Designing a nanobody against DsbE

Our target is the thioredoxin domain of the thiol:disulfide interchange protein DsbE from Xylella fastidiosa.

Target sequence: ALLGKPAPNFSLPLLHDPSLQISNTDLAGAPYLLHVWGSWCAACATEQPVLTHFALSKRVRVIGYNWKDRREDALQWLEQLGNPYLAVVSDPEGKTAMDWGVTAAPTTFLIDGRGIVRWHHKGALNQQIIEHKLLPILA

Starting nanobody, numbered straight along the chain rather than by an antibody scheme: QVQLQESGGGLVQPGGSLRLSCAASGTNVRRSLMGWYRQAPGKERELVASINSYGLIWYAESVEGRFTISRDNVKNTLYLQMNSLKPEDTAMYYCRDVGRSSWGQGTQVTVSS

Backbone model:
């Protein structure tokens, strides 16, 4: 439903420093993945090695969207499993995610440098999805 | 209040090198998501490099392998080392503490034969 349209606006606090906020306009100027996750999400934990490997390739900025989660739990999860994200925004009540139509985690969006949604994937990423669906769009 | 002062721009020939500096005050370059942006006349600003609080770095494809972002925590300064410069790198370059609204005056880089 959002594919090919401007991404919904957000302005959310950073998980690691809630005194700072990041908006979708702050992220403009280059493409990014918005990866919706929570510490309560078993599939997100299973996905983590694949996501981390991809993030280290530096093909695209990977931005975490911590959804319906407690800050302390999210921070601990990242410390234990590793943090692949360039930045993580926090939406503890899930209100902003409603504009994005998010109903489950994990969910991934690809947003281009002008803020247009180029790809949307519900569910965990794996190597086949990255190679056959995501990378061709980034090329 | 955050203040960022860019310097180090200039006129260079294609293939040349420049090192840009961004002196920061009111923020700590190690604590923040920092970025270098550029804007050529008539074009939108584009992000060319980012570094986050724990050292994760990203580069735009157009500069990968030629530009290096780094920081000096003692001097509280962000750097952009630009090698193998091309005419298309000509732009006003800005540093930014991402999540803050203000932009500095920038430093001009001109790559011309």
């Amino acid at each position: 439903a959002l594919l090919g349209k401007p991404a919904p606006n957000f302005s959310l606090p950073l998980l690691h420093d809630p005194s700072l906020q990041i908006s979708n306009t702050d992220l403009a100027g280059a493409p990014y993945l918005l990866h919706v996750w929570g510490s309560w999400c078993a599939a997100c934990a299973t996905e983590q090695p694949v996501l981390t490997h991809f993030a280290l390739s530096k093909r695209v900025r990977v931005i975490g969207y911590n959804w319906k989660d407690r800050r302390e739990d999210a921070l601990q999860w990242l410390e234990q499993l590793g943090n692949p994200y360039l930045a993580v925004v926090s939406d503890p009540e899930g209100k902003t995610a409603m504009d994005w139509g998010v109903t489950a985690a994990p969910t991934t969006f690809l947003i281009d440098g002008r803020g247009i949604v180029r790809w949307h994937h519900k569910g965990a990423l794996n190597q086949q999805i990255i190679e056959h669906k995501l990378l061709p769009i980034l090329a | 209040q955050v203040q960022l002062q860019e310097s180090g721009g200039g006129l260079v020939q294609p293939g040349g090198s420049l090192r840009l500096s961004c002196a920061a005050s009111g923020t700590n370059v190690r604590r923040s998501l920092m970025g270098w942006y550029r804007q050529a006349p008539g074009k939108e600003r584009e992000l060319v490099a980012s570094i986050n609080s724990y050292g994760l770095i990203w580069y735009a494809e157009s500069v990968e392998g030629r530009f290096t972002i780094s920081r000096d925590n003692v001097k509280n300064t962000l750097y952009l080392q630009m090698n193998s410069l091309k005419p298309e790198d000509t732009a006003m370059y800005y540093c930014r503490d991402v999540g803050r609204s203000s932009w500095g005056q920038g430093t001009q880089v001109t790559v011309s034969s």

Every structure and binding outcome here is a computed prediction, and none is a laboratory measurement.

Variant 1. We begin with V98I, under which the predicted affinity drops sharply. V98, in the nanobody's CDR3, only grazes the target's I22 and D26. Isoleucine adds a single carbon, yet the model can no longer place the binder reliably. Such light contacts do little to explain the loss, and the starting design remains the current lead.

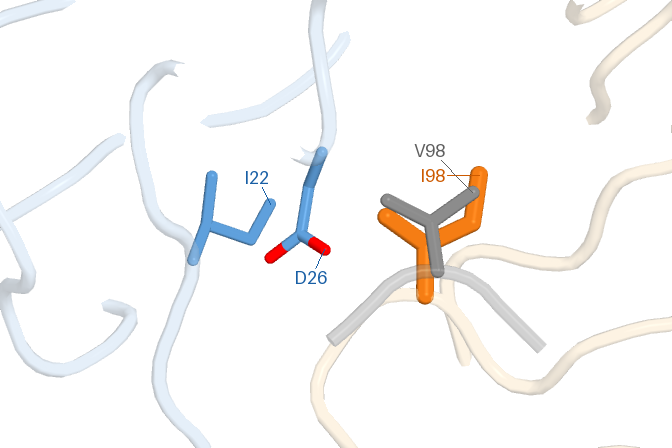
V98I beside the target's I22 and D26, with the old side chain gray, the new one orange and target residues blue. Here and below, any dashes link polar atoms that lie close in one sampled model; the text counts only contacts that most of the models share.

Variant 2. Next is M34L, whose predicted effect on binding is favorable. Neither side chain at this CDR1 position keeps steady contact with the target. Elsewhere, though, the binder's E44 now packs against the target's R114, its L56 meets the target's L86, and its R100 forms a salt bridge with the target's D17. Leucine may act indirectly, by adjusting how the binding surface sits. This becomes the current lead.

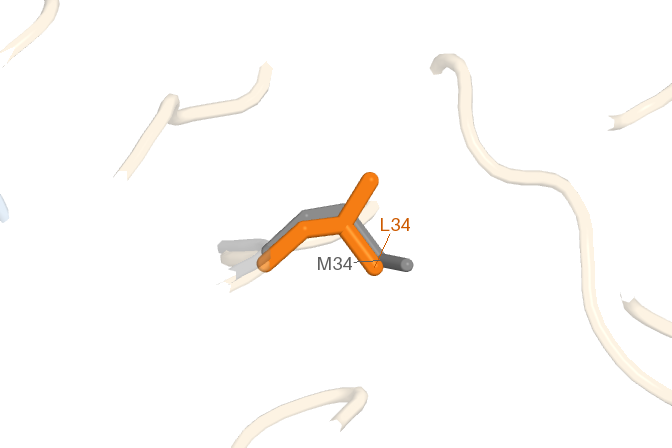
M34L, with no target residue near enough to draw.

Variant 3. We return to V98I, now with L34 present, and it probably leaves the binder holding the target far less tightly. In the current lead, V98 rests against D26 in a helix of the target. With isoleucine, there is again no dependable model of the complex, so we keep valine.

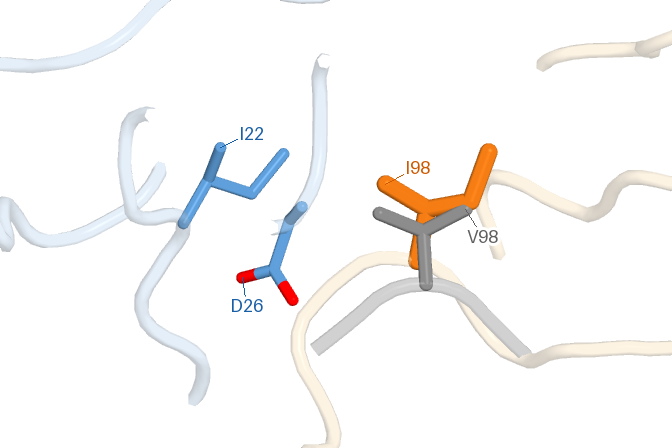
V98I near the target's I22 and D26.

Variant 4. Under R96N, the computed affinity falls steeply. The binder's R96, in CDR3, forms a salt bridge with the target's D26. Asparagine is shorter and uncharged, and the binder's placement becomes uncertain. We cannot tell from this variant whether the trouble is losing arginine or introducing asparagine. The current lead stays.

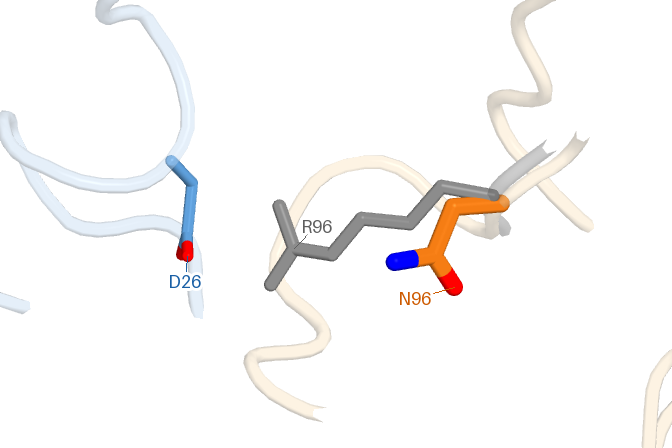
R96N and the target's D26.

Variant 5. Here we have L33G, S50F and I57Y together, and the predicted effect is strongly unfavorable. In the current lead, L33 of CDR1 packs against the target's L86. In CDR2, S50 brushes that same leucine, while the backbone of I57 hydrogen-bonds to the target's K58. The variant has no convincing bound arrangement. Removing a hydrophobic contact or adding two bulky rings could each be responsible, and none of the three is kept.

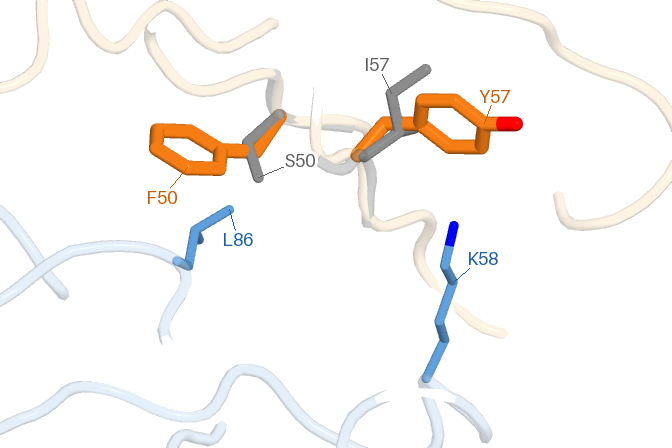
S50F and I57Y, laid onto the earlier design's pose, with the target's K58 and L86.

Variant 6. W58E is expected to leave the binder gripping much less tightly. W58, in CDR2, lies against the target's A30 and R61. You might imagine glutamate pairing with that arginine, but no reliable complex emerges. This patch seems to suit a broad ring, which can cover both alanine and the hydrocarbon stem of arginine. Tryptophan stays.

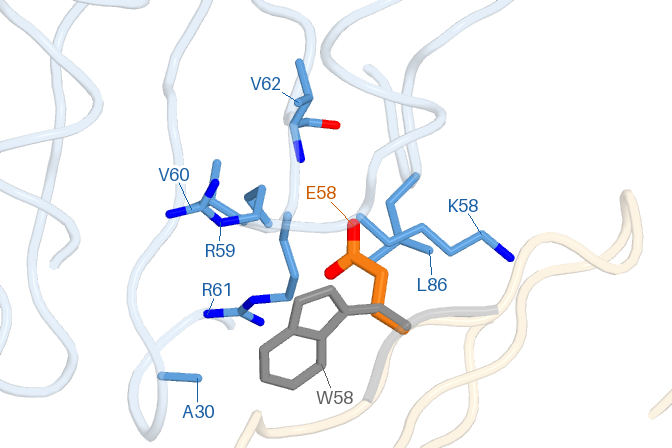
W58E, laid onto the earlier design's pose, among target residues including A30, V60 and R61.

Variant 7. Under V29I, the predicted affinity rises substantially. This CDR1 position has no lasting contact with the target before or after, so the contacts offer no explanation. Perhaps the extra carbon supports the loop from within. The current lead now carries both M34L and V29I.

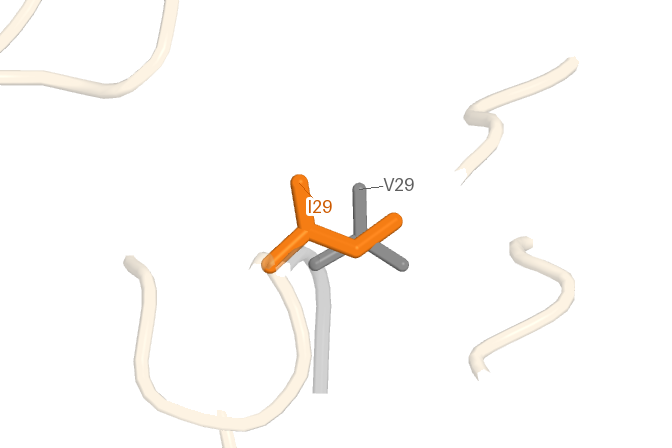
V29I, with no target residue close enough to appear.

Variant 8. For G99V, the computed effect on binding is very unfavorable. G99, in CDR3, skims the target's L20, Q21, I22 and D26. Valine packs against L20 and I22, and the binder's R96 and S101 gain hydrogen bonds to D26. But the binder's R100 loses both its salt bridge with the target's D17 and its packing against L20. A branched, hydrophobic side chain may fit here only by displacing its neighbor. We keep the current lead.

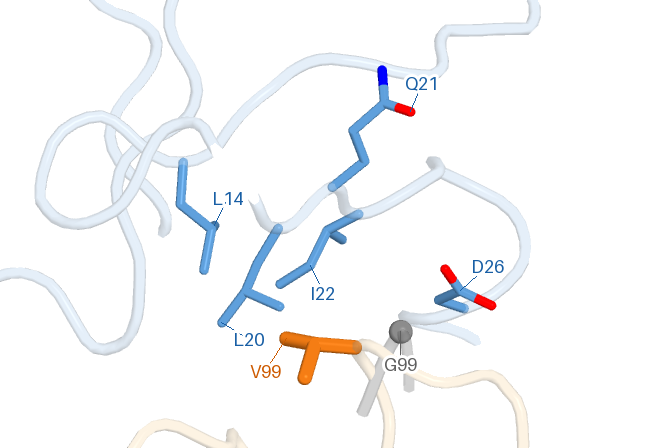
G99V facing the target's L20, Q21, I22 and D26.

Variant 9. L33F probably makes the binder hold on far more weakly. The binder's L33 meets the target's L86, leucine against leucine. Phenylalanine is also hydrophobic, yet the model finds no trustworthy way to dock the variant. The ring may be too large or rigid for this spot, and leucine stays.

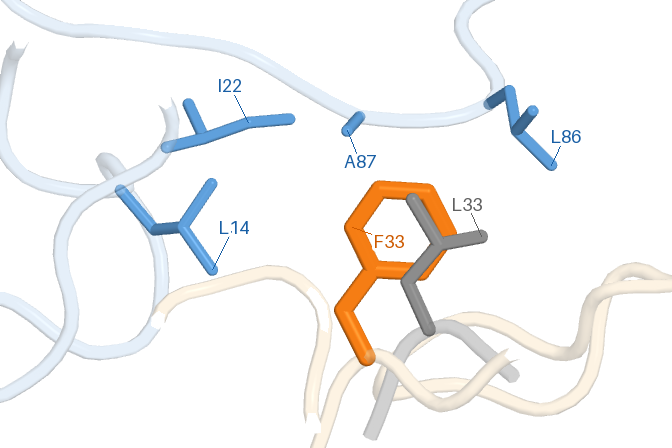
L33F with the target's L14, I22, L86 and A87.

Variant 10. Under N28T, V98I and G99S together, the predicted affinity moves upward. Position 28, in CDR1, stays clear of the target, and I98 rests on the target's D26 as valine did. Where glycine made only glancing contacts, S99 packs against the target's L20 and forms a backbone-to-backbone hydrogen bond with Q21, in a strand. The binder's R31 gains packing against the target's D17, and its R96 gains packing and a hydrogen bond at D26, although R100 loses its salt bridge to D17. No single replacement can take the credit. But notice that V98I, twice unfavorable alone, is accommodated here, which suggests that its effect depends on the surrounding sequence. All three enter the current lead.

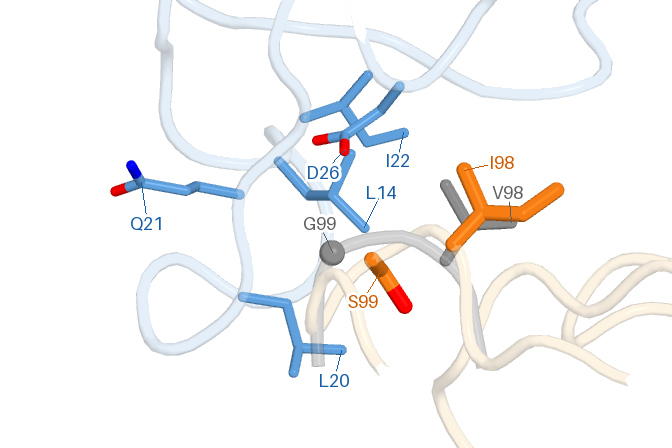
G99S and V98I beside the target's L20, Q21, I22 and D26.

Variant 11. With R31Q, the predicted effect is essentially neutral. R31, in CDR1, both packs against the target's D17 and forms a salt bridge with it. Glutamine keeps the packing and gives up the charge pair. That bridge appears to add little, perhaps because water competes for both charges. The current lead keeps arginine.

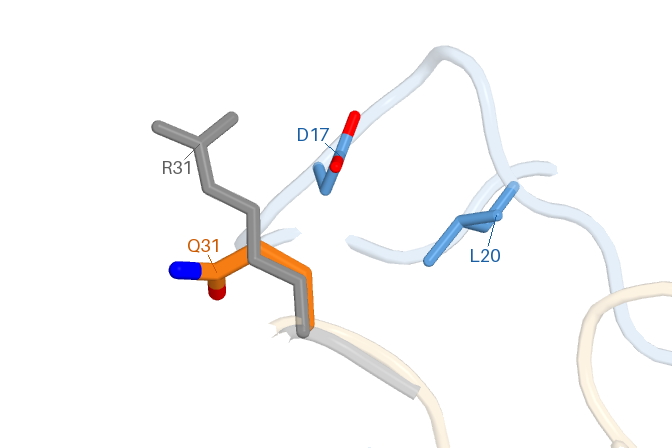
R31Q near the target's D17 and L20.

Variant 12. N52D, I98M and S99L together are expected to loosen binding greatly. N52, in CDR2, packs against the target's L86 and hydrogen-bonds to its backbone. The binder's I98 sits on the target's D26, and S99 lies along L20 and Q21. After the replacements, the binding position is no longer well defined. Aspartate cannot donate a hydrogen bond as asparagine can, and the larger leucine may crowd the target's strand, but we cannot separate these causes. None is carried forward.

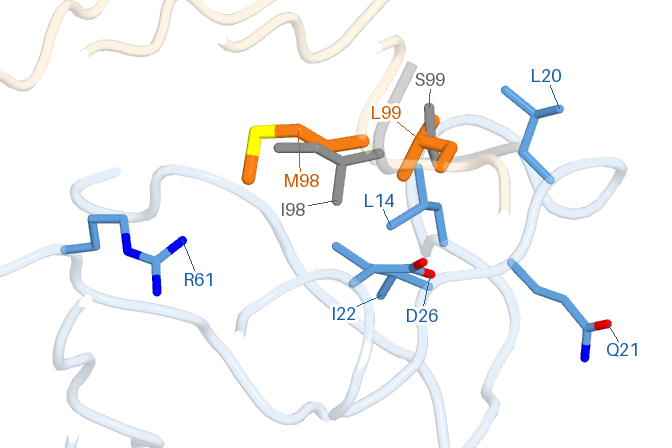
S99L and I98M near target residues including L20, Q21, I22 and D26.

Variant 13. Under R96T, the computed affinity hardly moves. Arginine engages the target's D26 through a salt bridge, packing and a hydrogen bond to its backbone, while threonine makes no steady contact. The binder's Y37, however, gains hydrogen bonds to the target's backbone at D26 and A28, and its Y54 stops packing against the target's N83. The new bonds may compensate. So the salt bridge looks dispensable here, even though asparagine fared badly in an earlier background. The current lead is unchanged.

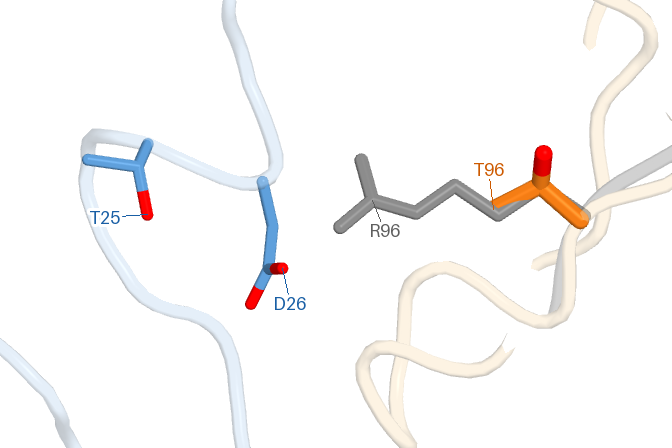
R96T with the target's T25 and D26.

Variant 14. For L33M, Y54Q and S99M together, the predicted effect is heavily unfavorable. Beforehand, the binder's L33 meets the target's L86, and S99 contacts L20 and Q21. Y54, in CDR2, packs against the target's N83 and hydrogen-bonds to it and to the backbone of Y85. Afterward, the model cannot settle on a complex. This fits a preference for leucine at 33 and a small residue at 99, without isolating either. We retain the current lead.

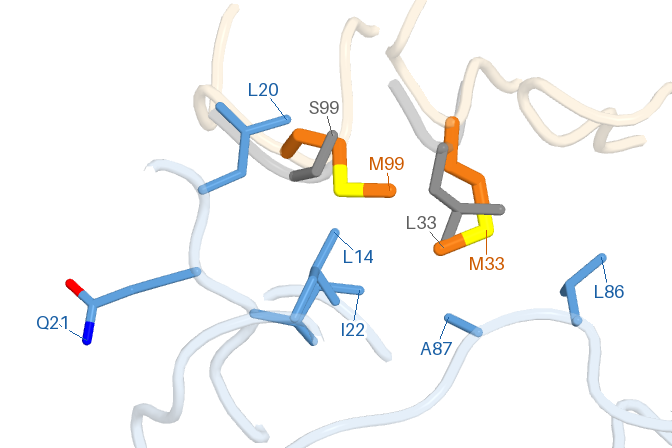
S99M and L33M with target residues including L20, Q21, I22 and L86.

Variant 15. Y54D probably leaves the binder attached about as tightly as before. The tyrosine's contacts with the target's N83 and Y85 disappear, and aspartate makes no steady ones in their place. Those contacts apparently contribute little on balance. With no gain, the current lead keeps tyrosine.

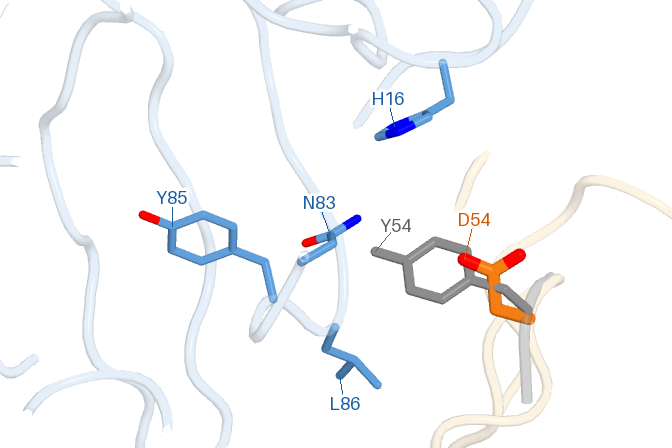
Y54D near the target's H16, N83, Y85 and L86.

The best design overall is variant 10, which carries N28T, V29I, M34L, V98I and G99S. It is predicted to bind far better than the starting nanobody, and its interface is modelled with confidence.

Final sequence: QVQLQESGGGLVQPGGSLRLSCAASGTTIRRSLLGWYRQAPGKERELVASINSYGLIWYAESVEGRFTISRDNVKNTLYLQMNSLKPEDTAMYYCRDISRSSWGQGTQVTVSS

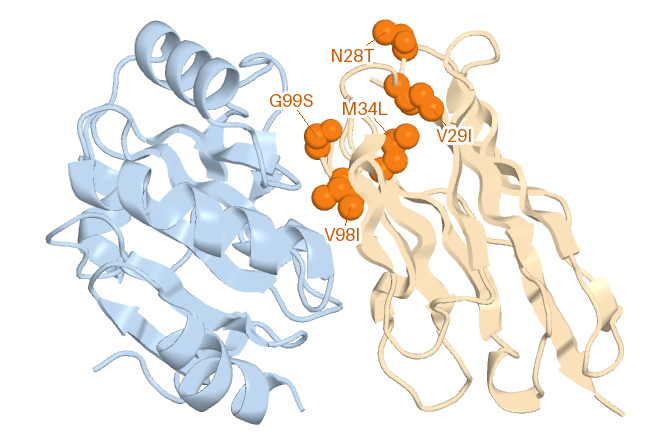
The whole final complex, with the target pale blue, the binder pale orange and the side chains that differ from the start as orange spheres.

So what does this target want? The predictions favor well-fitted hydrophobic packing: leucine at binder position 33 against the target's L86, and tryptophan at 58 over the target's A30, V60 and R61. The binder's N52 also holds L86, though it is never changed alone. In the framework, L47 contacts the target's G29, A30 and R61, and E44 pairs with the target's R114, both untested.

Along the target's L20, Q21 and D26, the predictions favor a small residue at binder position 99, with serine and I98 succeeding alongside T28. Position 96 accepts arginine or threonine, and the side-chain polar contacts of R31 and Y54 appear optional. Away from the target, I29 and L34 each improve predicted binding.

The predictions argue against phenylalanine at 33, glutamate at 58, asparagine at 96, valine and possibly larger hydrophobic residues at 99, and V98I on its own in the earlier designs.